# Reading a minibinder's interface with CheW, one substitution at a time

The target is the bacterial chemotaxis protein CheW: MSTEEKKGLKQQQLVSFRLGVEEYGVSIMKVQEIIRMQEITKVPQMPDFIEGIINLRGNVIPIIDLRKRFGLSCAEKTIDSRIVVVSVRERIVGIIVDGVSEVLRLSEEQIEPPPPAVSTAGREYIKGVGKLEKRLLILLDIDKILSSEEHNVIESAI

The starting design is a minibinder of 64 residues: NPLTPEEDADAERMHRIIMGILAKVEDEALKRRLYRRHVRNVLSPRQARIFMERHGYDNEEDEQ

Computed backbone of the complex, before any changes:
């Protein structure tokens, strides 16, 4: 095996994106596709962070605004805004992001556990922090962005 | 009309992201079909056509 192949066995591949001024990453294995913003159909009596639904090739997909979910400031969507279509616990969900940046490969040495303040605050969806040359990447465990109760609410309304 | 350098760089960046997502797809015909779908859904029509031609993914036969 080549040296690069051995490193590949210990690396994580991520799609990075922005929410506000912060950069986040999710496992590329969880990403189905990226699409441009489109009109989102509101669903009554849903939590604020559920923007609504879209029809993606005949499938009804719930759309989530992670900025609202995480309590971040919600700047207006721009031409860079995208919907990242991801698998969350075997369900397809769209996530509104302020821009998609790149595919990154991080080694175990570049990944640190979440800071104690994050763990104490009950932010279970943060898997760790990736160290890049001049910036940090907040690593998400996408399966934990919705509680079981929130999954059930979405399922009932769709 | 050709893409501006900025439009080309943006599309090239998105192309690399799409190829990264599709790397897990082993079936080459399916990968080509998914690539065309992705670029059409994320890039402008002109960008999508140029990049499908540039990378040899403009063969509609794979969609069958």
């Amino acid at each position: 095996m080549s040296t690069e192949e051995k490193k590949g066995l210990k690396q994580q591949q991520l799609v990075s994106f922005r929410l506000g001024v912060e950069e986040y990453g999710v496992s590329i294995m969880k990403v189905q596709e990226i699409i441009r913003m489109q009109e989102i159909t509101k669903v009554p009596q849903m939590p604020d962070f559920i923007e609504g639904i879209i029809n993606l090739r005949g499938n009804v997909i719930p759309i989530i605004d992670l900025r609202k979910r995480f309590g971040l400031s919600c700047a207006e969507k721009t031409i860079d805004s995208r919907i990242v279509v991801v698998s969350v616990r075997e369900r397809i969900v769209g996530i509104i992001v302020d821009g998609v940046s790149e595919v990154l490969r991080l080694s175990e040495e570049q990944i640190e556990p979440p800071p104690p303040a994050v763990s104490t605050a009950g932010r279970e969806y943060i898997k760790g922090v990736g160290k890049l040359e001049k910036r940090l990447l907040i690593l998400l465990d996408i399966d934990k962005i919705l509680s079981s109760e929130e999954h059930n609410v979405i399922e009932s309304a769709i | 009309n050709p893409l501006t350098p900025e439009e080309d760089a943006d599309a090239e960046r998105m192309h690399r992201i799409i190829m990264g997502i599709l790397a897990k797809v082993e079936d080459e015909a399916l990968k080509r079909r998914l690539y065309r779908r992705h670029v059409r859904n994320v890039l402008s029509p002109r960008q999508a056509r140029i990049f499908m031609e540039r990378h040899g993914y403009d063969n509609e036969e794979d969609e069958q």

The site on CheW is built largely from strands, including Q32 to I35, R82 and S101 to V103. A helix contributes I28, and loops add V31, R36, R57 and V100. The surface thus offers hydrophobic side chains with charged ones close by.

At the start, the binder's first helix lays I17 against target E102 and V103, and I21 against target I28 and V31. Its second helix brings H38 to target E33, N41 to target I35, and V42 to target I34 and I35. The backbones of binder R40, N41 and L43 all hydrogen-bond to target R36.

Every contact and outcome here comes from a computer's prediction and scoring of the interface, and none has been confirmed by experiment.

## Step 1: L43→F

Q: What happens when the leucine just past the binder's second helix becomes phenylalanine?

A: The variant scores below the starting design, which is kept. Binder L43 sits in a loop and hydrogen-bonds to target R36 through its backbone. With phenylalanine, the binder cannot be placed reliably, so there are no new contacts to compare. The ring may be hard for this loop to accommodate.

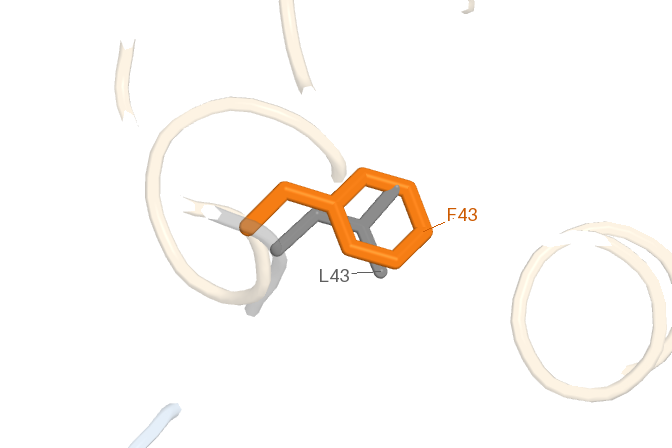
L43→F, with the old side chain gray and the new one orange; target residues, blue in close-ups, are too distant to appear here. Dashes in these pictures mark polar contacts in a single prediction; the description keeps to bonds found in a majority of the models.

## Step 2: V42→A

Q: Binder V42, in the second helix, rests on target I34 and I35. How does trimming it to alanine fare?

A: It scores above the start and becomes the best design so far. Position 42 gives up its packing against the two isoleucines, and its backbone now hydrogen-bonds to target R82.

Other contacts shift too. Binder R13 gains a salt bridge to target D80, binder M14 meets target I34, and binder N41 hydrogen-bonds to target E33. Meanwhile binder I17, K24 and H38 lose contacts with target V103, M29 and Q32, respectively. The smaller side chain may let the whole binder settle differently.

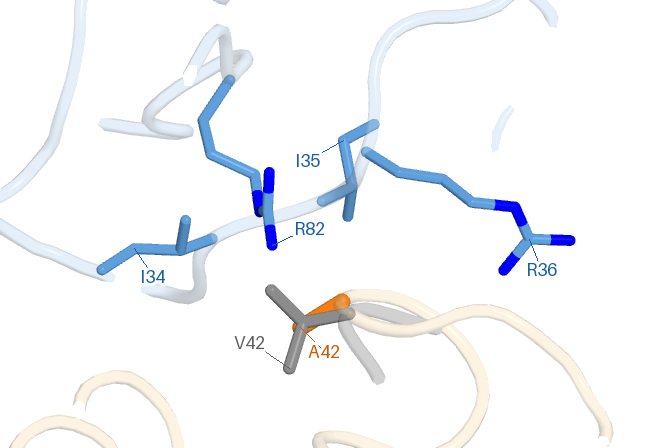
V42→A beside target I34, I35, R36 and R82.

## Step 3: A42→I

Q: With A42 carried forward, what does isoleucine do in its place?

A: The result falls far below the best design so far. Alanine allows the backbone bond to target R82, whereas isoleucine yields no dependable arrangement of the complex. Like valine, it branches right next to the backbone, and bulk there is plausibly awkward. A42 stays.

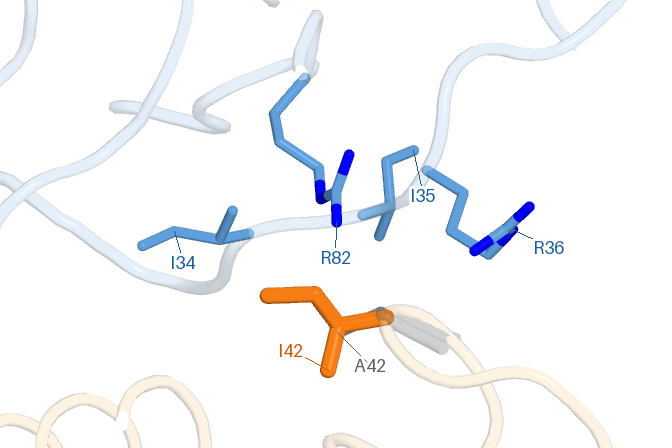
A42→I with target I34, I35, R36 and R82.

## Step 4: G20→A

Q: What comes of adding a methyl group to G20, in the binder's first helix?

A: This substitution scores above the best design so far and is carried forward. Glycine only grazes target I28 and V103, while alanine sits against V103. Binder I17 also regains its contact with that valine, although binder R13 loses its salt bridge to target D80 and binder I21 loses touch with target I34. Added hydrophobic contact and alanine's preference for helices could both contribute.

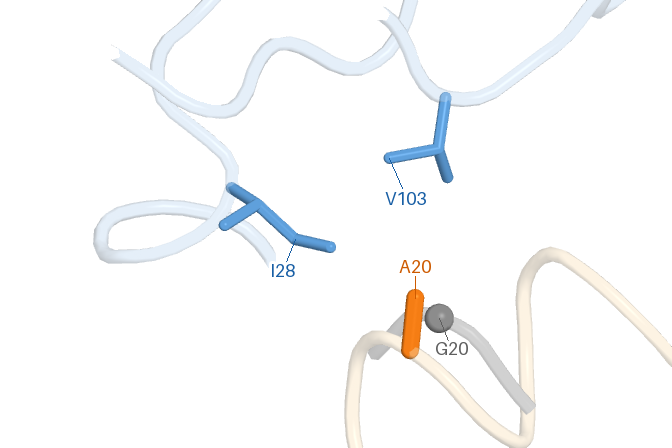
G20→A near target I28 and V103.

## Step 5: A42→L

Q: How does leucine, an isomer of isoleucine, compare with alanine at binder position 42?

A: The two score about level, and A42 is retained. Leucine exchanges the backbone bond to target R82 for packing against target I34 and I35. Binder R13 gains a hydrogen bond to the backbone of target S101, while binder D10 loses both its salt bridge to target R82 and its like-charge encounter with target D80. Binder M14 leaves target I34. These changes may roughly cancel, and they show that size alone does not govern position 42.

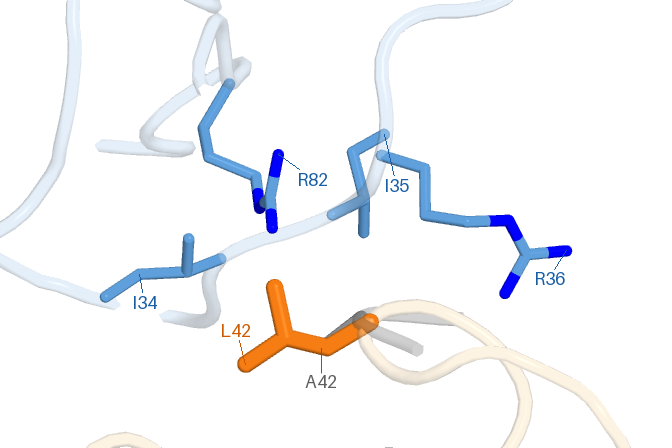
A42→L alongside target I34, I35, R36 and R82.

## Step 6: I21→Q

Q: What if I21, in the binder's first helix, becomes a polar glutamine?

A: The design scores below the best so far, so I21 remains. Isoleucine nestles against target I28 and V31. Glutamine still touches I28, but replaces the packing on V31 with a hydrogen bond to its backbone. That bond probably fails to repay the cost of taking an amide out of water and placing it among hydrophobic groups.

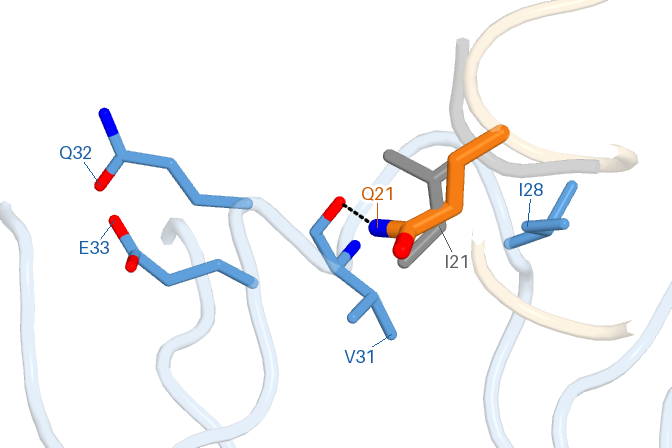
I21→Q with target I28, V31, Q32 and E33.

## Step 7: A42→S

Q: Serine is alanine with a hydroxyl group. How does it do at binder position 42?

A: Serine scores below alanine and is not kept. The backbone bond to target R82 persists. Binder H38 recovers its hydrogen bond to the backbone of target Q32, and binder N41 loses its bond to target E33. This exchange does not clearly explain the drop; a hydroxyl may be poorly suited to the helix or to the target's nearby isoleucines.

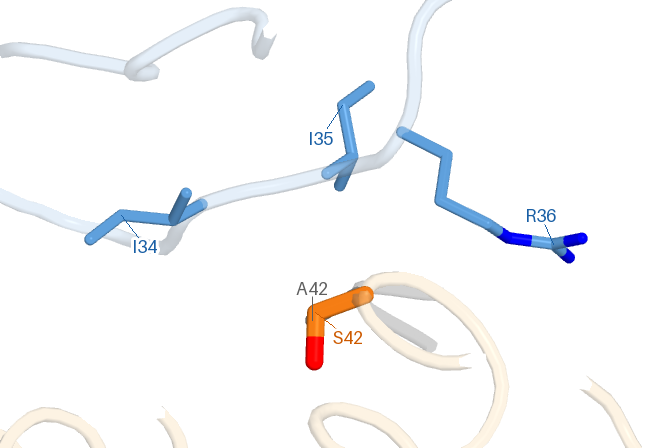
A42→S next to target I34, I35 and R36.

## Step 8: A20→W

Q: Binder A20 touches target V103. What does the much larger tryptophan do there?

A: It lands far below the best design so far, and A20 stays. Tryptophan keeps the V103 contact and also reaches target Q13 and R105, so touching more of the target is no guarantee of a better interface. The contacts leave the cause open, but fitting the rigid rings may strain the seating of the first helix.

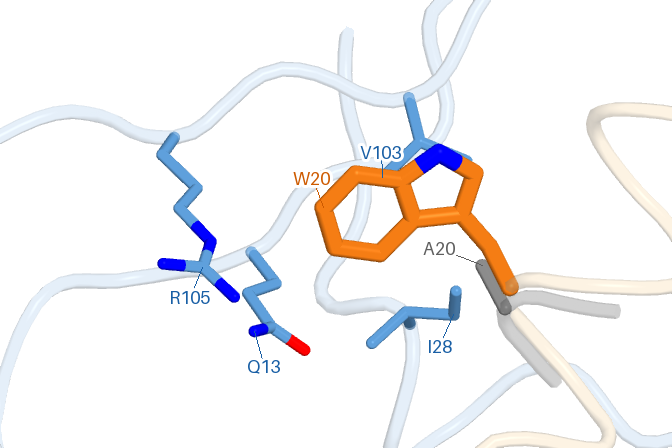
A20→W among target Q13, I28, V103 and R105.

## Step 9: R40→K

Q: Does it matter which positive residue occupies position 40 of the binder's second helix?

A: Lysine scores about the same as arginine, which stays. Binder R40 hydrogen-bonds to target R36 through its backbone, whereas K40 only brushes that residue. This particular bond appears to contribute little.

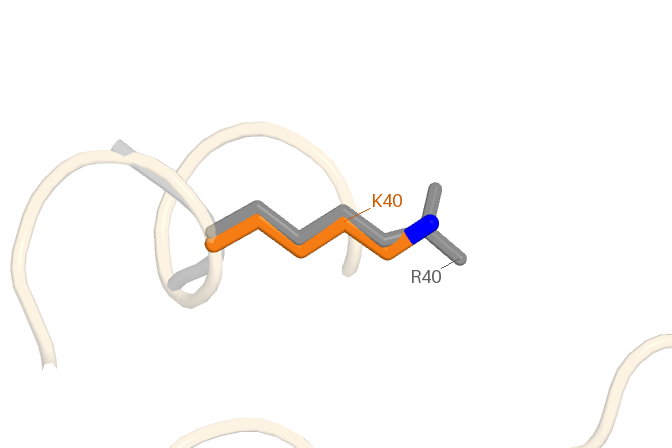
R40→K, with no target residue near enough to be drawn.

## Step 10: A20→K

Q: How does a long, charged lysine fare at binder position 20?

A: The score is on a par with the best design so far, and A20 is kept. Lysine rests on target V103 as alanine does, and binder I21 picks up a contact with target I34. Unlike tryptophan, lysine is flexible, so it can presumably lend its hydrocarbon stem to the interface while turning its charge toward water.

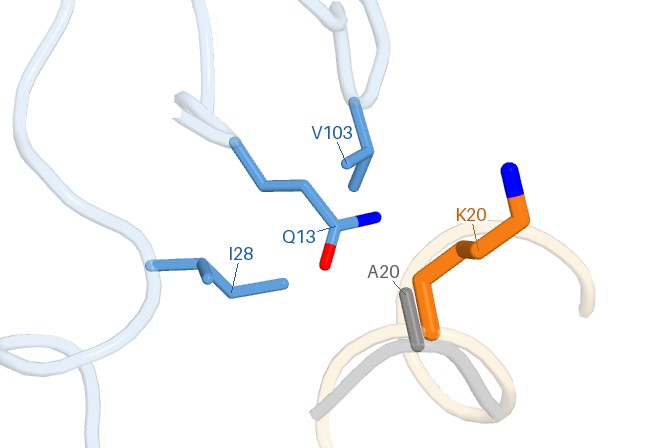
A20→K near target Q13, I28 and V103.

## Step 11: F51→A

Q: What is the effect of removing the aromatic ring of F51, in the binder's third helix?

A: The variant scores above the best design so far, and A51 joins A20 and A42. Neither phenylalanine nor alanine makes a lasting contact with CheW here, so the contacts do not explain the gain. An indirect effect on how the binder's helices pack together is one possibility.

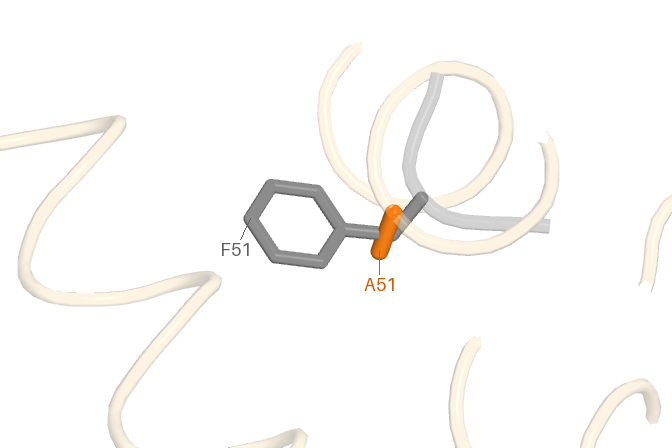
F51→A, with no target residue within drawing range.

## Step 12: A42→Q

Q: On this new background, what does glutamine do at binder position 42?

A: It scores far below alanine, which is retained. The backbone bond to target R82 disappears, Q42 finds no consistent partner, and the binder sits differently on CheW. Since leucine is tolerated at a similar size, the polar amide is a likely source of the difficulty.

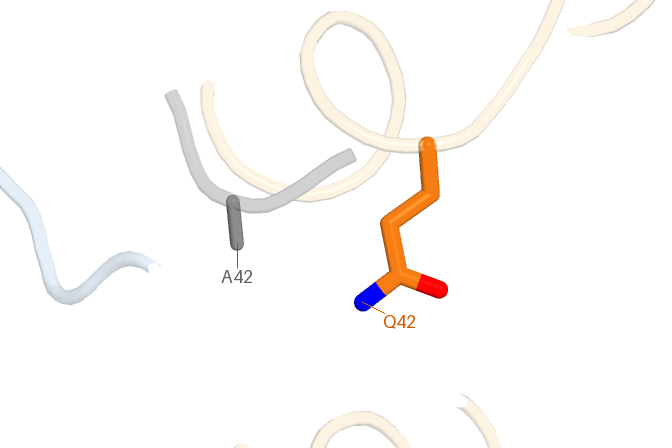
A42→Q, with the old binder laid onto the new pose and no target residue close enough to show.

## Step 13: A20→G

Q: With A51 in place, what happens when binder position 20 returns to glycine?

A: The score is essentially unchanged, and the best design so far keeps A20. Packing against target V103 fades to a light touch on I28 and V103, while binder I21 gains contact with target I34, perhaps in compensation. Alanine's advantage in step 4 may therefore depend on the rest of the sequence.

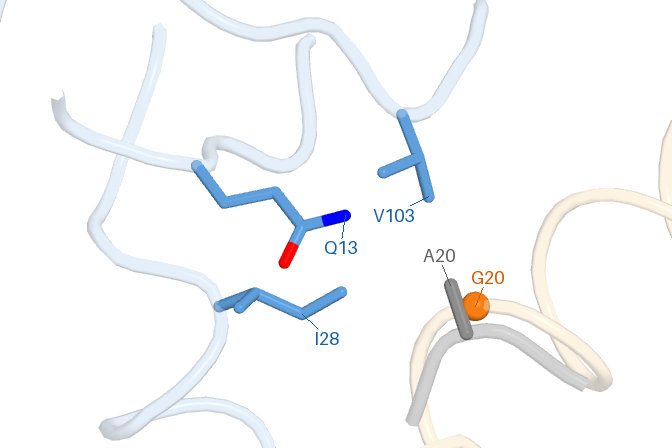
A20→G beside target Q13, I28 and V103.

## Step 14: N41→Y

Q: Binder N41, in the second helix, lies against target I35. What does tyrosine make of this position?

A: It scores roughly even with the best design so far, so N41 remains. Tyrosine preserves the I35 contact and the backbone-to-backbone hydrogen bond with target R36. It adds packing against target L56 and R57, and a further bond from its backbone to R36. The additions bring no clear benefit, suggesting that the contacts both residues share matter more.

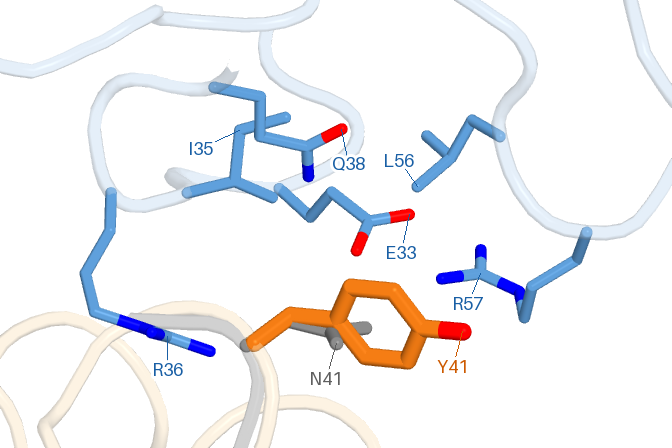
N41→Y with target E33, I35, R36, Q38, L56 and R57.

## Step 15: R37→I

Q: Binder R37, in the second helix, lies close to target R57. What follows from making it an uncharged isoleucine?

A: The score holds about steady, and R37 stays. Isoleucine maintains the packing against target R57 and removes the pairing of like charges. That repulsion is apparently mild, perhaps because water screens it.

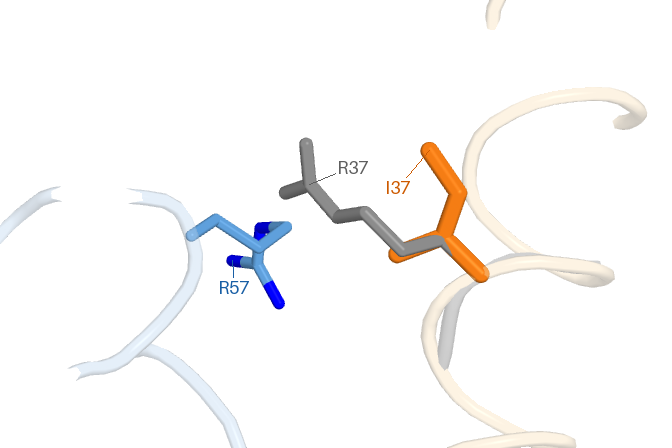
R37→I next to target R57.

## Step 16: L43→I

Q: How does the binder's loop respond when L43 becomes isoleucine, a residue of the same size?

A: This variant scores far below the best design so far, and L43 is kept. Both residues hydrogen-bond through the backbone to target R36, so the contacts offer no explanation. Branching nearer the backbone may restrict the loop's shape. Together with the phenylalanine result, this suggests that hydrophobicity alone is not enough here.

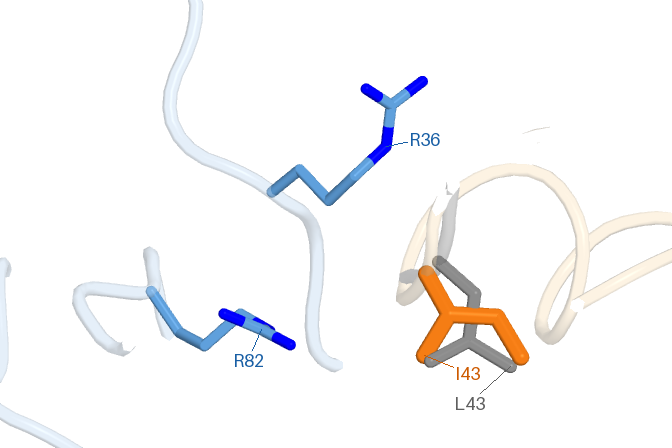
L43→I near target R36 and R82.

## Step 17: M14→L

Q: What does leucine do in place of M14, in the binder's first helix?

A: It scores about equal to methionine, which remains. Each side chain leans on target I34, and either of these medium-sized hydrophobic residues seems able to supply the contact.

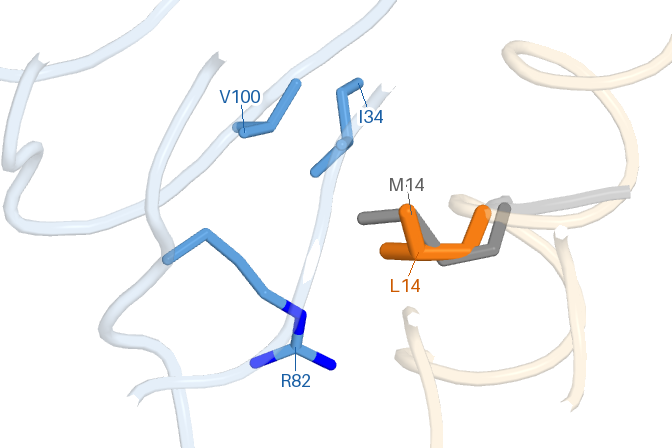
M14→L with target I34, R82 and V100.

## The design with G20→A + V42→A + F51→A

The best design overall is: NPLTPEEDADAERMHRIIMAILAKVEDEALKRRLYRRHVRNALSPRQARIAMERHGYDNEEDEQ

It scores far above the start, and its interface is predicted with confidence.

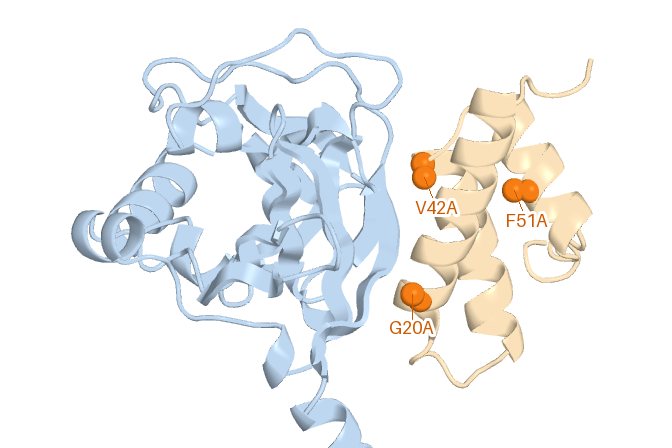
The final complex, with CheW pale blue, the binder pale orange and the side chains from G20→A + V42→A + F51→A as orange spheres.

## What CheW wants from a binder

Along the binder's first helix, the predictions favor a hydrophobic face: M14 on target I34, I17 on target V100, E102 and V103, and I21 on target I28 and V31. Leucine also serves at position 14, while polar glutamine is disfavored at 21. Binder position 20, beside target V103, accepts alanine, lysine and, in the final background, glycine. A salt bridge from binder D10 to target R82 borders this face, though its contribution is not tested alone.

Around the end of the second helix, the modelled interface relies on backbone hydrogen bonds, from binder N41 and L43 to target R36 and from binder A42 to target R82. The predictions favor alanine or leucine at position 42 and leucine at 43, and are indifferent to the substitutions tried at 37, 40 and 41. Away from the interface, they prefer alanine to phenylalanine at binder position 51.

The binder residues they disfavor most clearly are bulky tryptophan at 20, polar side chains at 21 and 42, phenylalanine at 43, and side chains that branch next to the backbone at 42 or 43.